# Shaping a nanobody against an FDX-ACB domain

The target was the FDX-ACB domain of the phenylalanine--tRNA ligase beta subunit from Mycoplasmoides gallisepticum, and the binder was a 124-residue nanobody (VHH). All structures and binding effects here are model predictions, and experiments might show something different.

Target sequence: DHYQEVTRDITFQLKNEVDFNSFINVINSFNKLSKWEIISIFDATNQIDTNKTYQPTKYTVRCYLKQGDKTYTTKEINQIFDELIDLMKTKQILI

Starting design: QVQLVESGGGLVQPGGSLRLSCAASGFTSSTGVMGWFRQDPGKEREFVAALGLSSGSTAYADSVKGRFTISRDNAKNTLYLQMNNPKPEDTAVYYCARVNSGSSSSGGLGKLYWGQGTQVTVSS

Predicted complex (target, then binder):
Amino acid sequence: DHYQEVTRDITFQLKNEVDFNSFINVINSFNKLSKWEIISIFDATNQIDTNKTYQPTKYTVRCYLKQGDKTYTTKEINQIFDELIDLMKTKQILI
Amino acid sequence: QVQLVESGGGLVQPGGSLRLSCAASGFTSSTGVMGWFRQDPGKEREFVAALGLSSGSTAYADSVKGRFTISRDNAKNTLYLQMNNPKPEDTAVYYCARVNSGSSSSGGLGKLYWGQGTQVTVSS
Repeated sequence: DHYQEVTRDITFQLKNEVDFNSFINVINSFNKLSKWEIISIFDATNQIDTNKTYQPTKYTVRCYLKQGDKTYTTKEINQIFDELIDLMKTKQILI
Repeated sequence: QVQLVESGGGLVQPGGSLRLSCAASGFTSSTGVMGWFRQDPGKEREFVAALGLSSGSTAYADSVKGRFTISRDNAKNTLYLQMNNPKPEDTAVYYCARVNSGSSSSGGLGKLYWGQGTQVTVSS
């Protein structure tokens, strides 16, 4: 028997080359993913802002969890992705 | 071996137009993102435009919206940047970039690839 695939879509703001390199370094080092791919791109939605401001481009990344010998609980899945999000925050990547 | 090769740079007058091309070869994945960055001497590369290879979605820096258009030709594996109504501020070296997805099954890490750059000069 196989286990159901677990995926999460996370949207990151990547402003420049430094952000891209940091994102790639973190997600490559996160060994709990079997795969990740950028599935869409969009400009940030305008918010109430009295001045024209730079709107960093957002990248939606589909993250695939490595299959184990068991089905993960929702709590376990959330903890895994919280860990990834925390690592991204240490590199100042906004979600 | 993967390769990104830009072409089409040169001198253009303000209000004119220029089309940059980026030929991609050796990439086995059909997913990821391609895009354009530009650089002034002594500064970091600045985002210009991006295109998602799966979705076809696009994004642009505010400074080029409405003037530049990113597109691709899948049959020729080529990315384009159409530069309409360029301004002196658009003078820069333009780089094609590609971000591949990561997969443990292929043993491949995600990676950011760059071309060699092509100079665009907007004269008055």

Residues are numbered sequentially along each chain, without an antibody numbering scheme.

The starting design lay across a target helix and a neighboring strand. In CDR3, G102 and S104 made backbone hydrogen bonds with target W36 and S34, and the backbone of G110 bonded to target N28. Binder V99 rested against target F20, W36 and I38, while V33 in CDR1 and S57 in CDR2 met target I41. The framework contributed salt bridges from R45 to target E17 and from K65 to target D43.

This design was the first running best, and every variant was built on the running best of the time.

## 1. V99F/S101K

In CDR3, V99 lay against target F20, W36 and I38, and S101 against target E37. According to the prediction, the V99F/S101K variant bound far worse than the running best. The model could not place it reliably. Phenylalanine may have been too large for the site, but the two mutations were not tested separately.

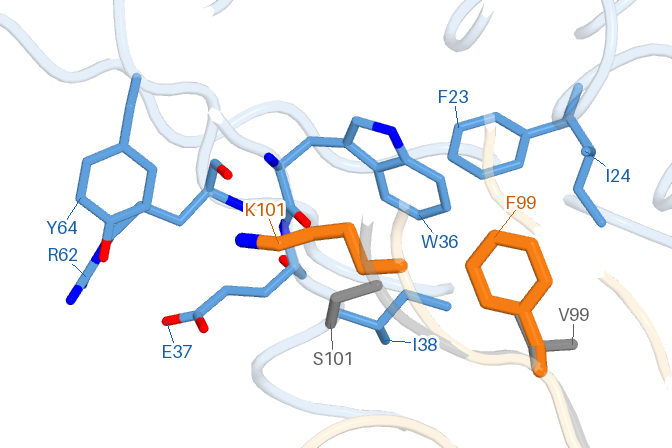
V99F/S101K laid onto the earlier pose near target W36, E37 and I38, with old side chains gray, new ones orange and target residues blue. In every panel, a dashed line is a polar contact in that particular model; some don't hold up in repeat predictions, and the text doesn't count them.

## 2. G110S/L112M

The backbone of CDR3 residue G110 bonded to target N28, while L112 only grazed target F20, N21 and I24. After G110S/L112M, the binder showed a predicted gain in affinity, and this variant became the running best.

S110 kept the N28 bond, and M112 settled against target F20. Binder V99 reached target I24, and binder S55 and S101 gained hydrogen bonds to the backbone of target I39 and I38, respectively. Flexible methionine may suit the aromatic surface, and serine may steady the loop, though this variant could not divide the credit.

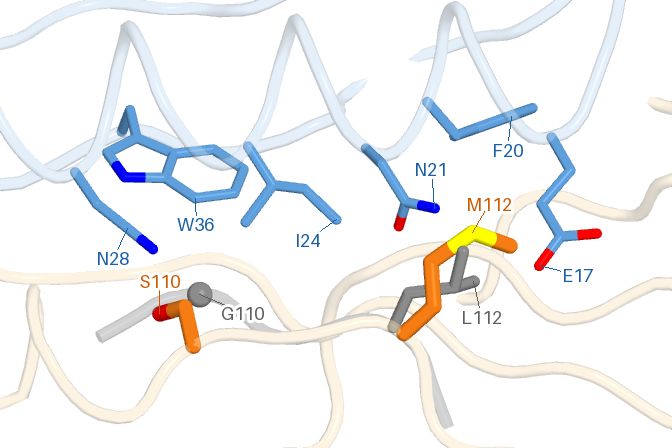
G110S/L112M beside target F20, I24 and N28.

## 3. G102F/S104L

G102 and S104 tied CDR3 to the target strand through backbone hydrogen bonds with W36 and S34. Once G102F/S104L was in the sequence, predicted affinity was much lower. No dependable binding arrangement emerged. Backbone pairing needs a close approach, which either bulky side chain could have obstructed.

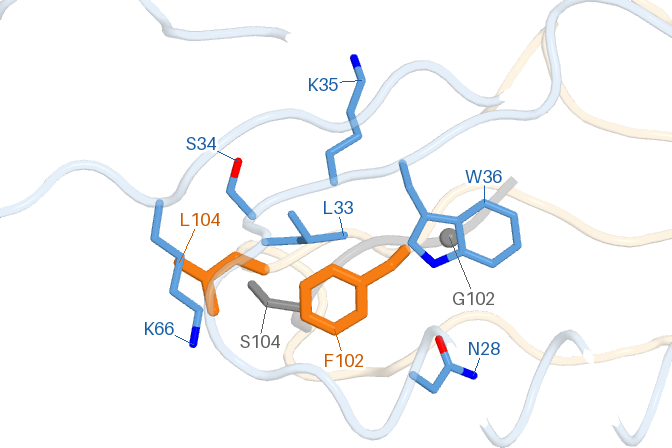
G102F/S104L beside target S34, K35 and W36.

## 4. G52Q/S103I

G52 in CDR2 brushed target I41, and S103 in CDR3 brushed target S34, K35 and W36. G52Q/S103I rendered the binder much less potent at binding in the model.

Q52 contacted target I39 and bonded to the backbone of I38 and I39, while I103 stayed peripheral. However, the binder shifted: its S55 and S57 lost their hydrogen bonds to the strand, and its V99 left target F20. The new bonds apparently did not make up for these losses.

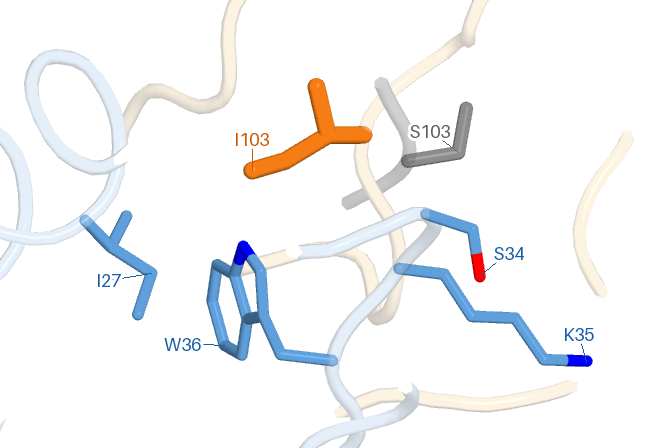
S103I beside target S34, K35 and W36.

## 5. V99I

In the running best, V99 rested against F20 and I24 of the target helix. Taken alone, V99I was predicted to bind far less tightly. The binder moved, I99 found no lasting partner, and S101 lost its bond to target I38. That one added carbon did so much suggests little spare room here.

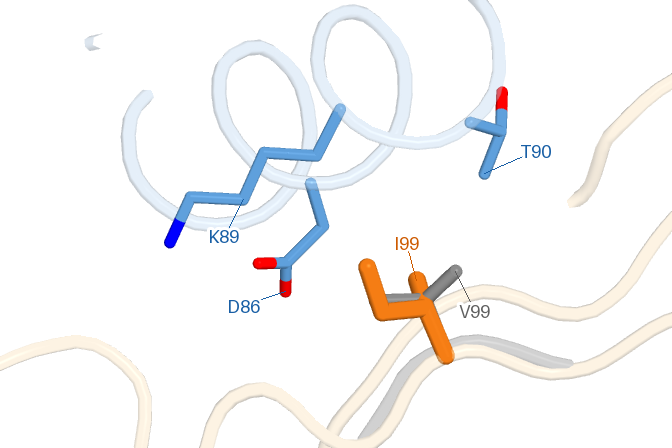
V99I with the old binder laid onto the new pose, near target D86, K89 and T90.

## 6. S110G

This mutation restored the original glycine where the backbone of S110 bonded to target N28. Per the model, binding after S110G moved sharply downward.

The N28 bond survived, but the bond from binder S101 to target I38 disappeared. Because M112 remained, this variant isolated the value of the serine. Glycine allows more backbone freedom, so serine probably helped hold CDR3 in shape.

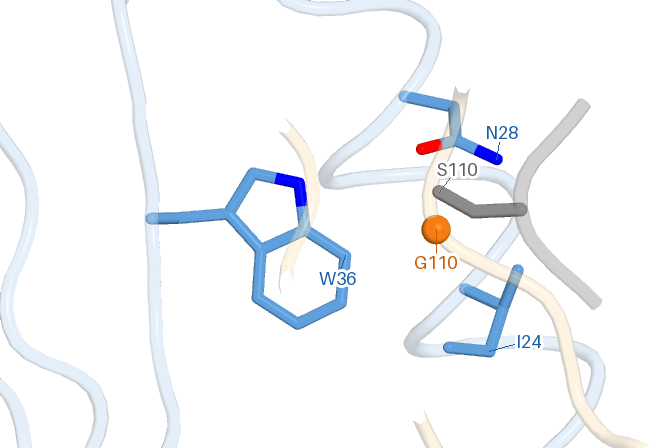
S110G beside target I24, N28 and W36.

## 7. G52T

With no side chain, G52 made only glancing contact with target I41. According to the prediction, the G52T variant bound worse than the running best.

T52 lay against target S40 and I41, and binder A59 and S110 gained contact with target I41 and W36, respectively. Framework D62 lost contact with target Y54. These changes do not clearly explain the decline.

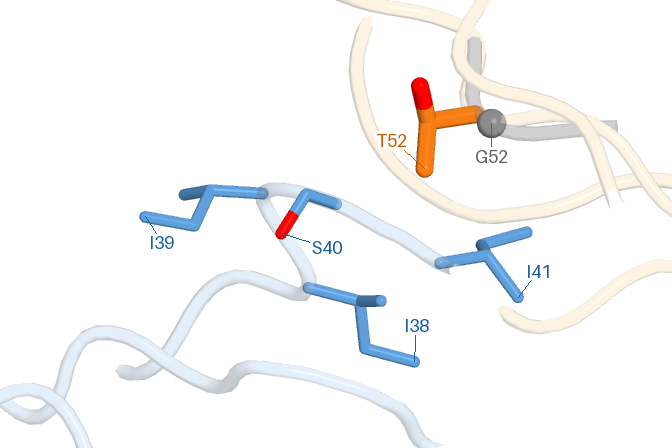
G52T beside target I38, I39, S40 and I41.

## 8. G32W

G32 in CDR1 lay just within reach of target I38. After G32W, the binder showed a large predicted loss in affinity. Its position on the target became uncertain. The largest side chain may simply not have fitted, or the loop may have needed glycine's flexibility.

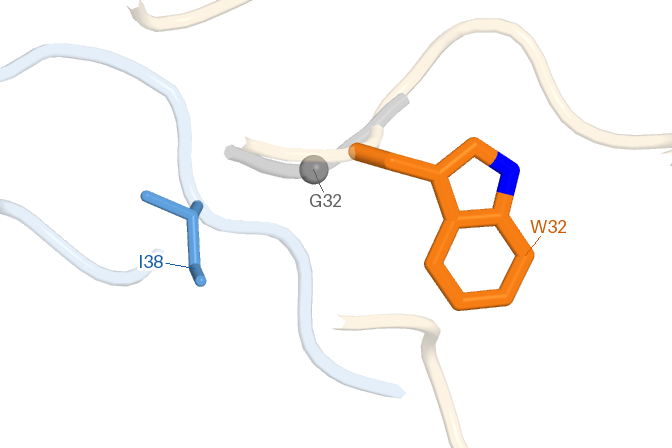
G32W laid onto the earlier pose near target I38.

## 9. S54Q/T58I

In CDR2, S54 skimmed target I38, and T58 skimmed target I41 and F42. Once S54Q/T58I was in the sequence, computed affinity was lower. Q54 made no consistent contact, and I58 only brushed target I41. Neither larger side chain added useful packing, although that alone does not explain a loss.

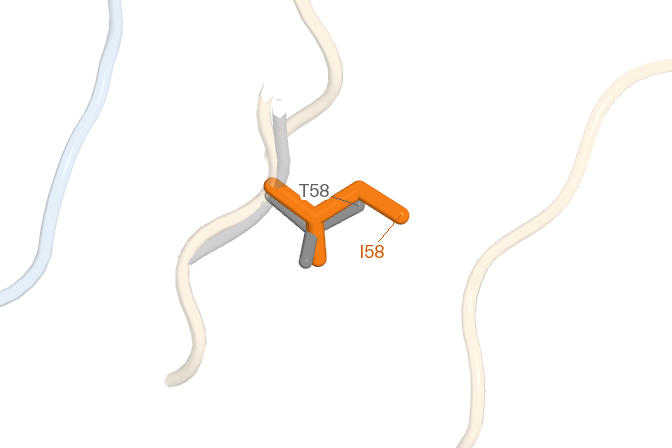
T58I, with no target residue close enough to be drawn.

## 10. G52L

Position 52 still held glycine, in faint contact with target I41. G52L rendered the binder more potent at binding in the model, and this variant became the running best.

L52 spread across target I38, I39, S40 and I41. In the framework, E44 gained contact with target V18, R45 packed against target E17, and K65 bonded to target T45. Binder S55 and S57 lost their hydrogen bonds to the strand. Covering this isoleucine-rich stretch probably outweighed that cost, since leucine reaches farther than threonine and lacks glutamine's polar tip.

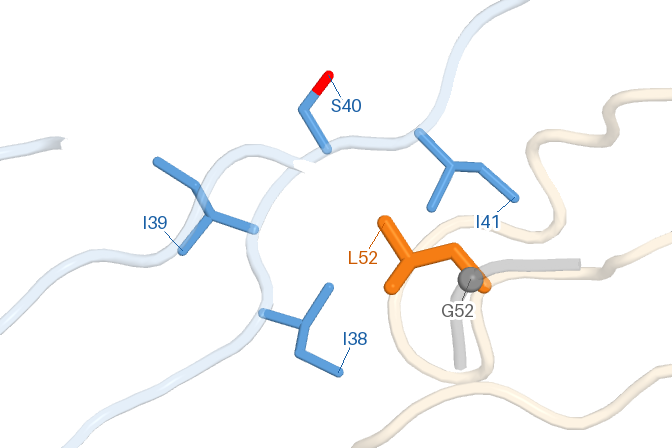
G52L beside target I38, I39, S40 and I41.

## 11. A59D/K111M

A59 in CDR2 sat against target T57, and K111 in CDR3 grazed target I24. Taken as a pair, A59D/K111M was predicted to bind far less tightly than the running best. The model settled on no trustworthy complex. Aspartate would put a negative charge near target D43, a plausible source of repulsion, but K111M may also have contributed.

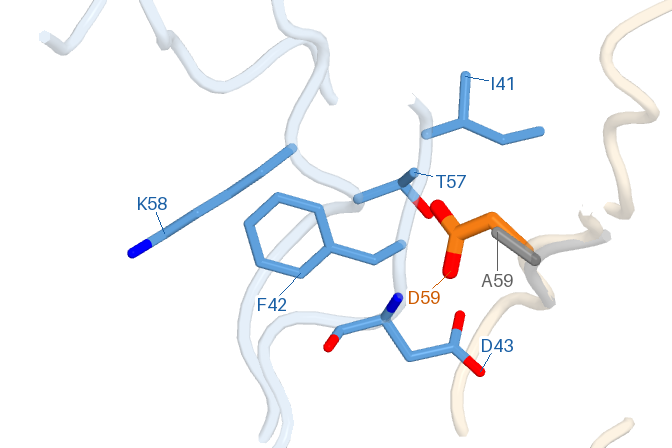
A59D laid onto the earlier pose near target I41, D43 and T57.

## 12. G102M/S110Y

G102 paired with the backbone of target W36, while S110 now touched target I24 as well as bonding to N28. Per the model, binding after G102M/S110Y moved steeply downward.

Y110 kept the N28 bond and contacted target I24, I27, N28 and W36. Binder V99 also reached target W36, and binder F47 paired with the backbone of target K15. Yet M102 lost the backbone bond to W36, which may have mattered more than all the added contact.

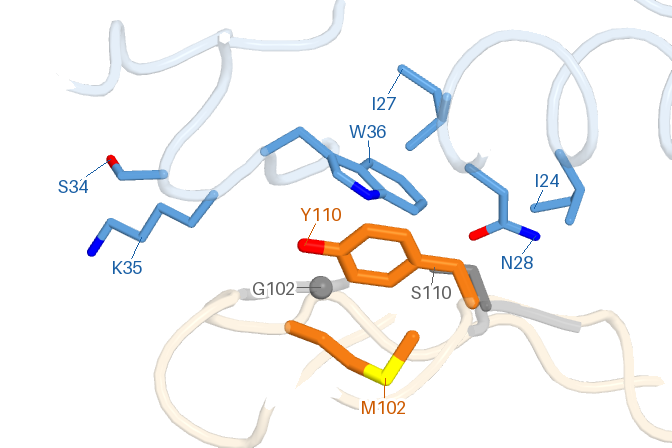
G102M/S110Y beside target I24, I27, N28 and W36.

## 13. S110I/K111L

S110 met target I24 and N28, and its neighbor K111 lightly touched I24. According to the prediction, the S110I/K111L variant bound far worse than the running best.

I110 kept the N28 bond and contacted target W36 instead of I24, while L111 found no stable partner. Binder S104 lost both its hydrogen bonding and its packing with target S34. The larger hydrophobic pair may have reshaped CDR3 and loosened its hold on the strand.

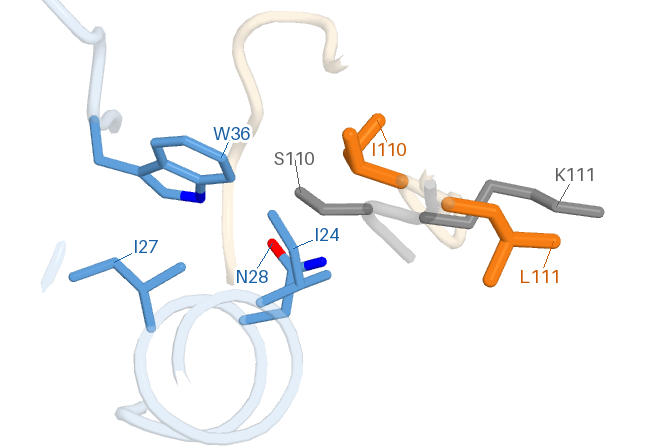
S110I/K111L beside target I24, N28 and W36.

## 14. V99I/G102L

V99 lay against target F20, and G102 bonded to the backbone of target W36. After V99I/G102L, the binder showed a large predicted loss in affinity.

I99 touched target F20 and I24, but L102 lost the backbone bond and only grazed W36. This fitted a need for glycine at 102, although V99I had been costly by itself and could account for the result.

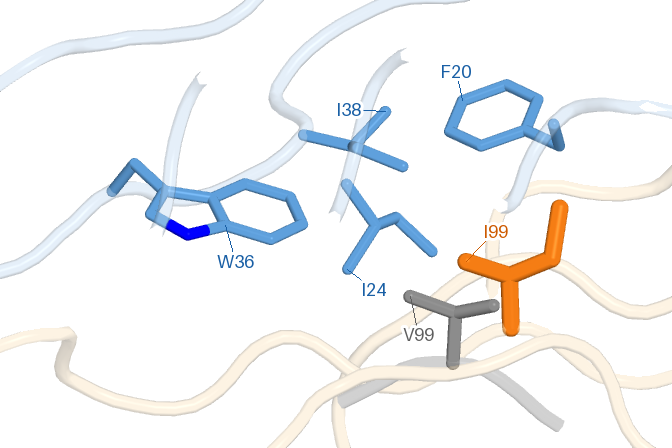
V99I beside target F20, I24, W36 and I38.

## 15. L52I/S110G

L52 covered the target strand from I38 to I41, and S110 met target I24 and N28. Once L52I/S110G was in the sequence, predicted affinity was much lower.

Like threonine, which also branches near the backbone, I52 reached only target S40 and I41. G110 kept the N28 bond but left I24, and binder A59 lost target T57. Since S110G alone had caused a large predicted loss, the cost of isoleucine remained uncertain.

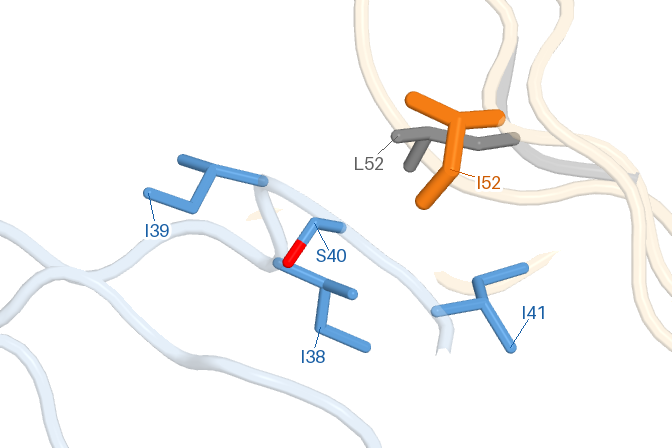
L52I beside target I38, I39, S40 and I41.

## 16. L51Y/S105Y

L51 in CDR2 brushed target I41, and S105 in CDR3 brushed target S34. L51Y/S105Y left the binder about equally potent at binding in the model, and the running best was retained. Y51 stayed marginal, while Y105 leaned against target S34. Both positions probably had room for a ring but little to gain from one.

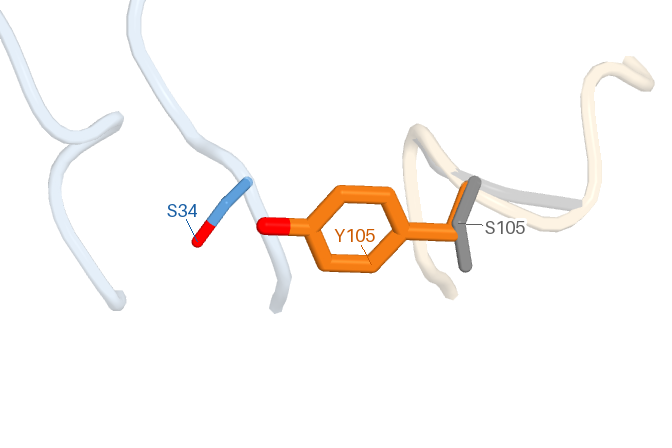
S105Y beside target S34.

## 17. S103R

S103 in CDR3 made a hydrogen bond to the backbone of target S34. Taken alone, S103R was predicted to bind about as tightly as the running best, and it was not carried forward. R103 gave up that bond and lay against target K35, bringing positive charges together. The added packing may have offset these costs.

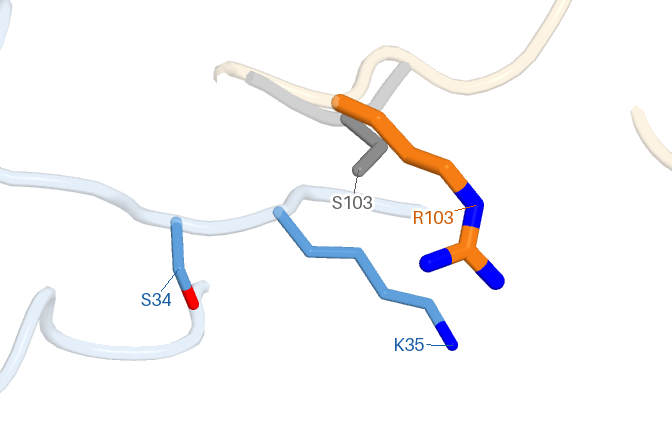
S103R beside target S34 and K35.

## What the target wants from a binder

The best design overall was variant 10, carrying G52L/G110S/L112M. It was predicted to bind far better than the starting design, with a confidently modelled interface.

Final design: QVQLVESGGGLVQPGGSLRLSCAASGFTSSTGVMGWFRQDPGKEREFVAALLLSSGSTAYADSVKGRFTISRDNAKNTLYLQMNNPKPEDTAVYYCARVNSGSSSSGGLSKMYWGQGTQVTVSS

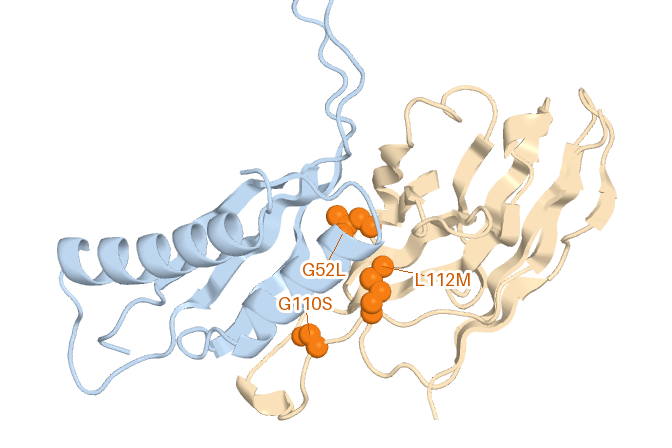
The final complex, with the target pale blue, the binder pale orange and the side chains that differ from the start as orange spheres.

Along the target strand, the predictions favor leucine at binder position 52 to cover I38 through I41. They also favor keeping binder G102 and S104, whose backbones paired with target W36 and S34, although these were only changed alongside other mutations.

At the target helix, they favor valine at binder position 99 against F20 and serine at 110 against I24 and N28. Binder M112 also met target F20, but its own contribution was never isolated. The framework salt bridges from R45 to target E17 and from K65 to target D43 persisted in the final design and were not tested.

The predictions argue against enlarging binder positions 32, 99 and 102, against either glycine or bulky residues at 110, and tentatively against an acid at 59. Positions 51, 103 and 105 accepted larger side chains without benefit. Overall, extra contacts did not rescue variants that broke the backbone pairing between CDR3 and the target strand.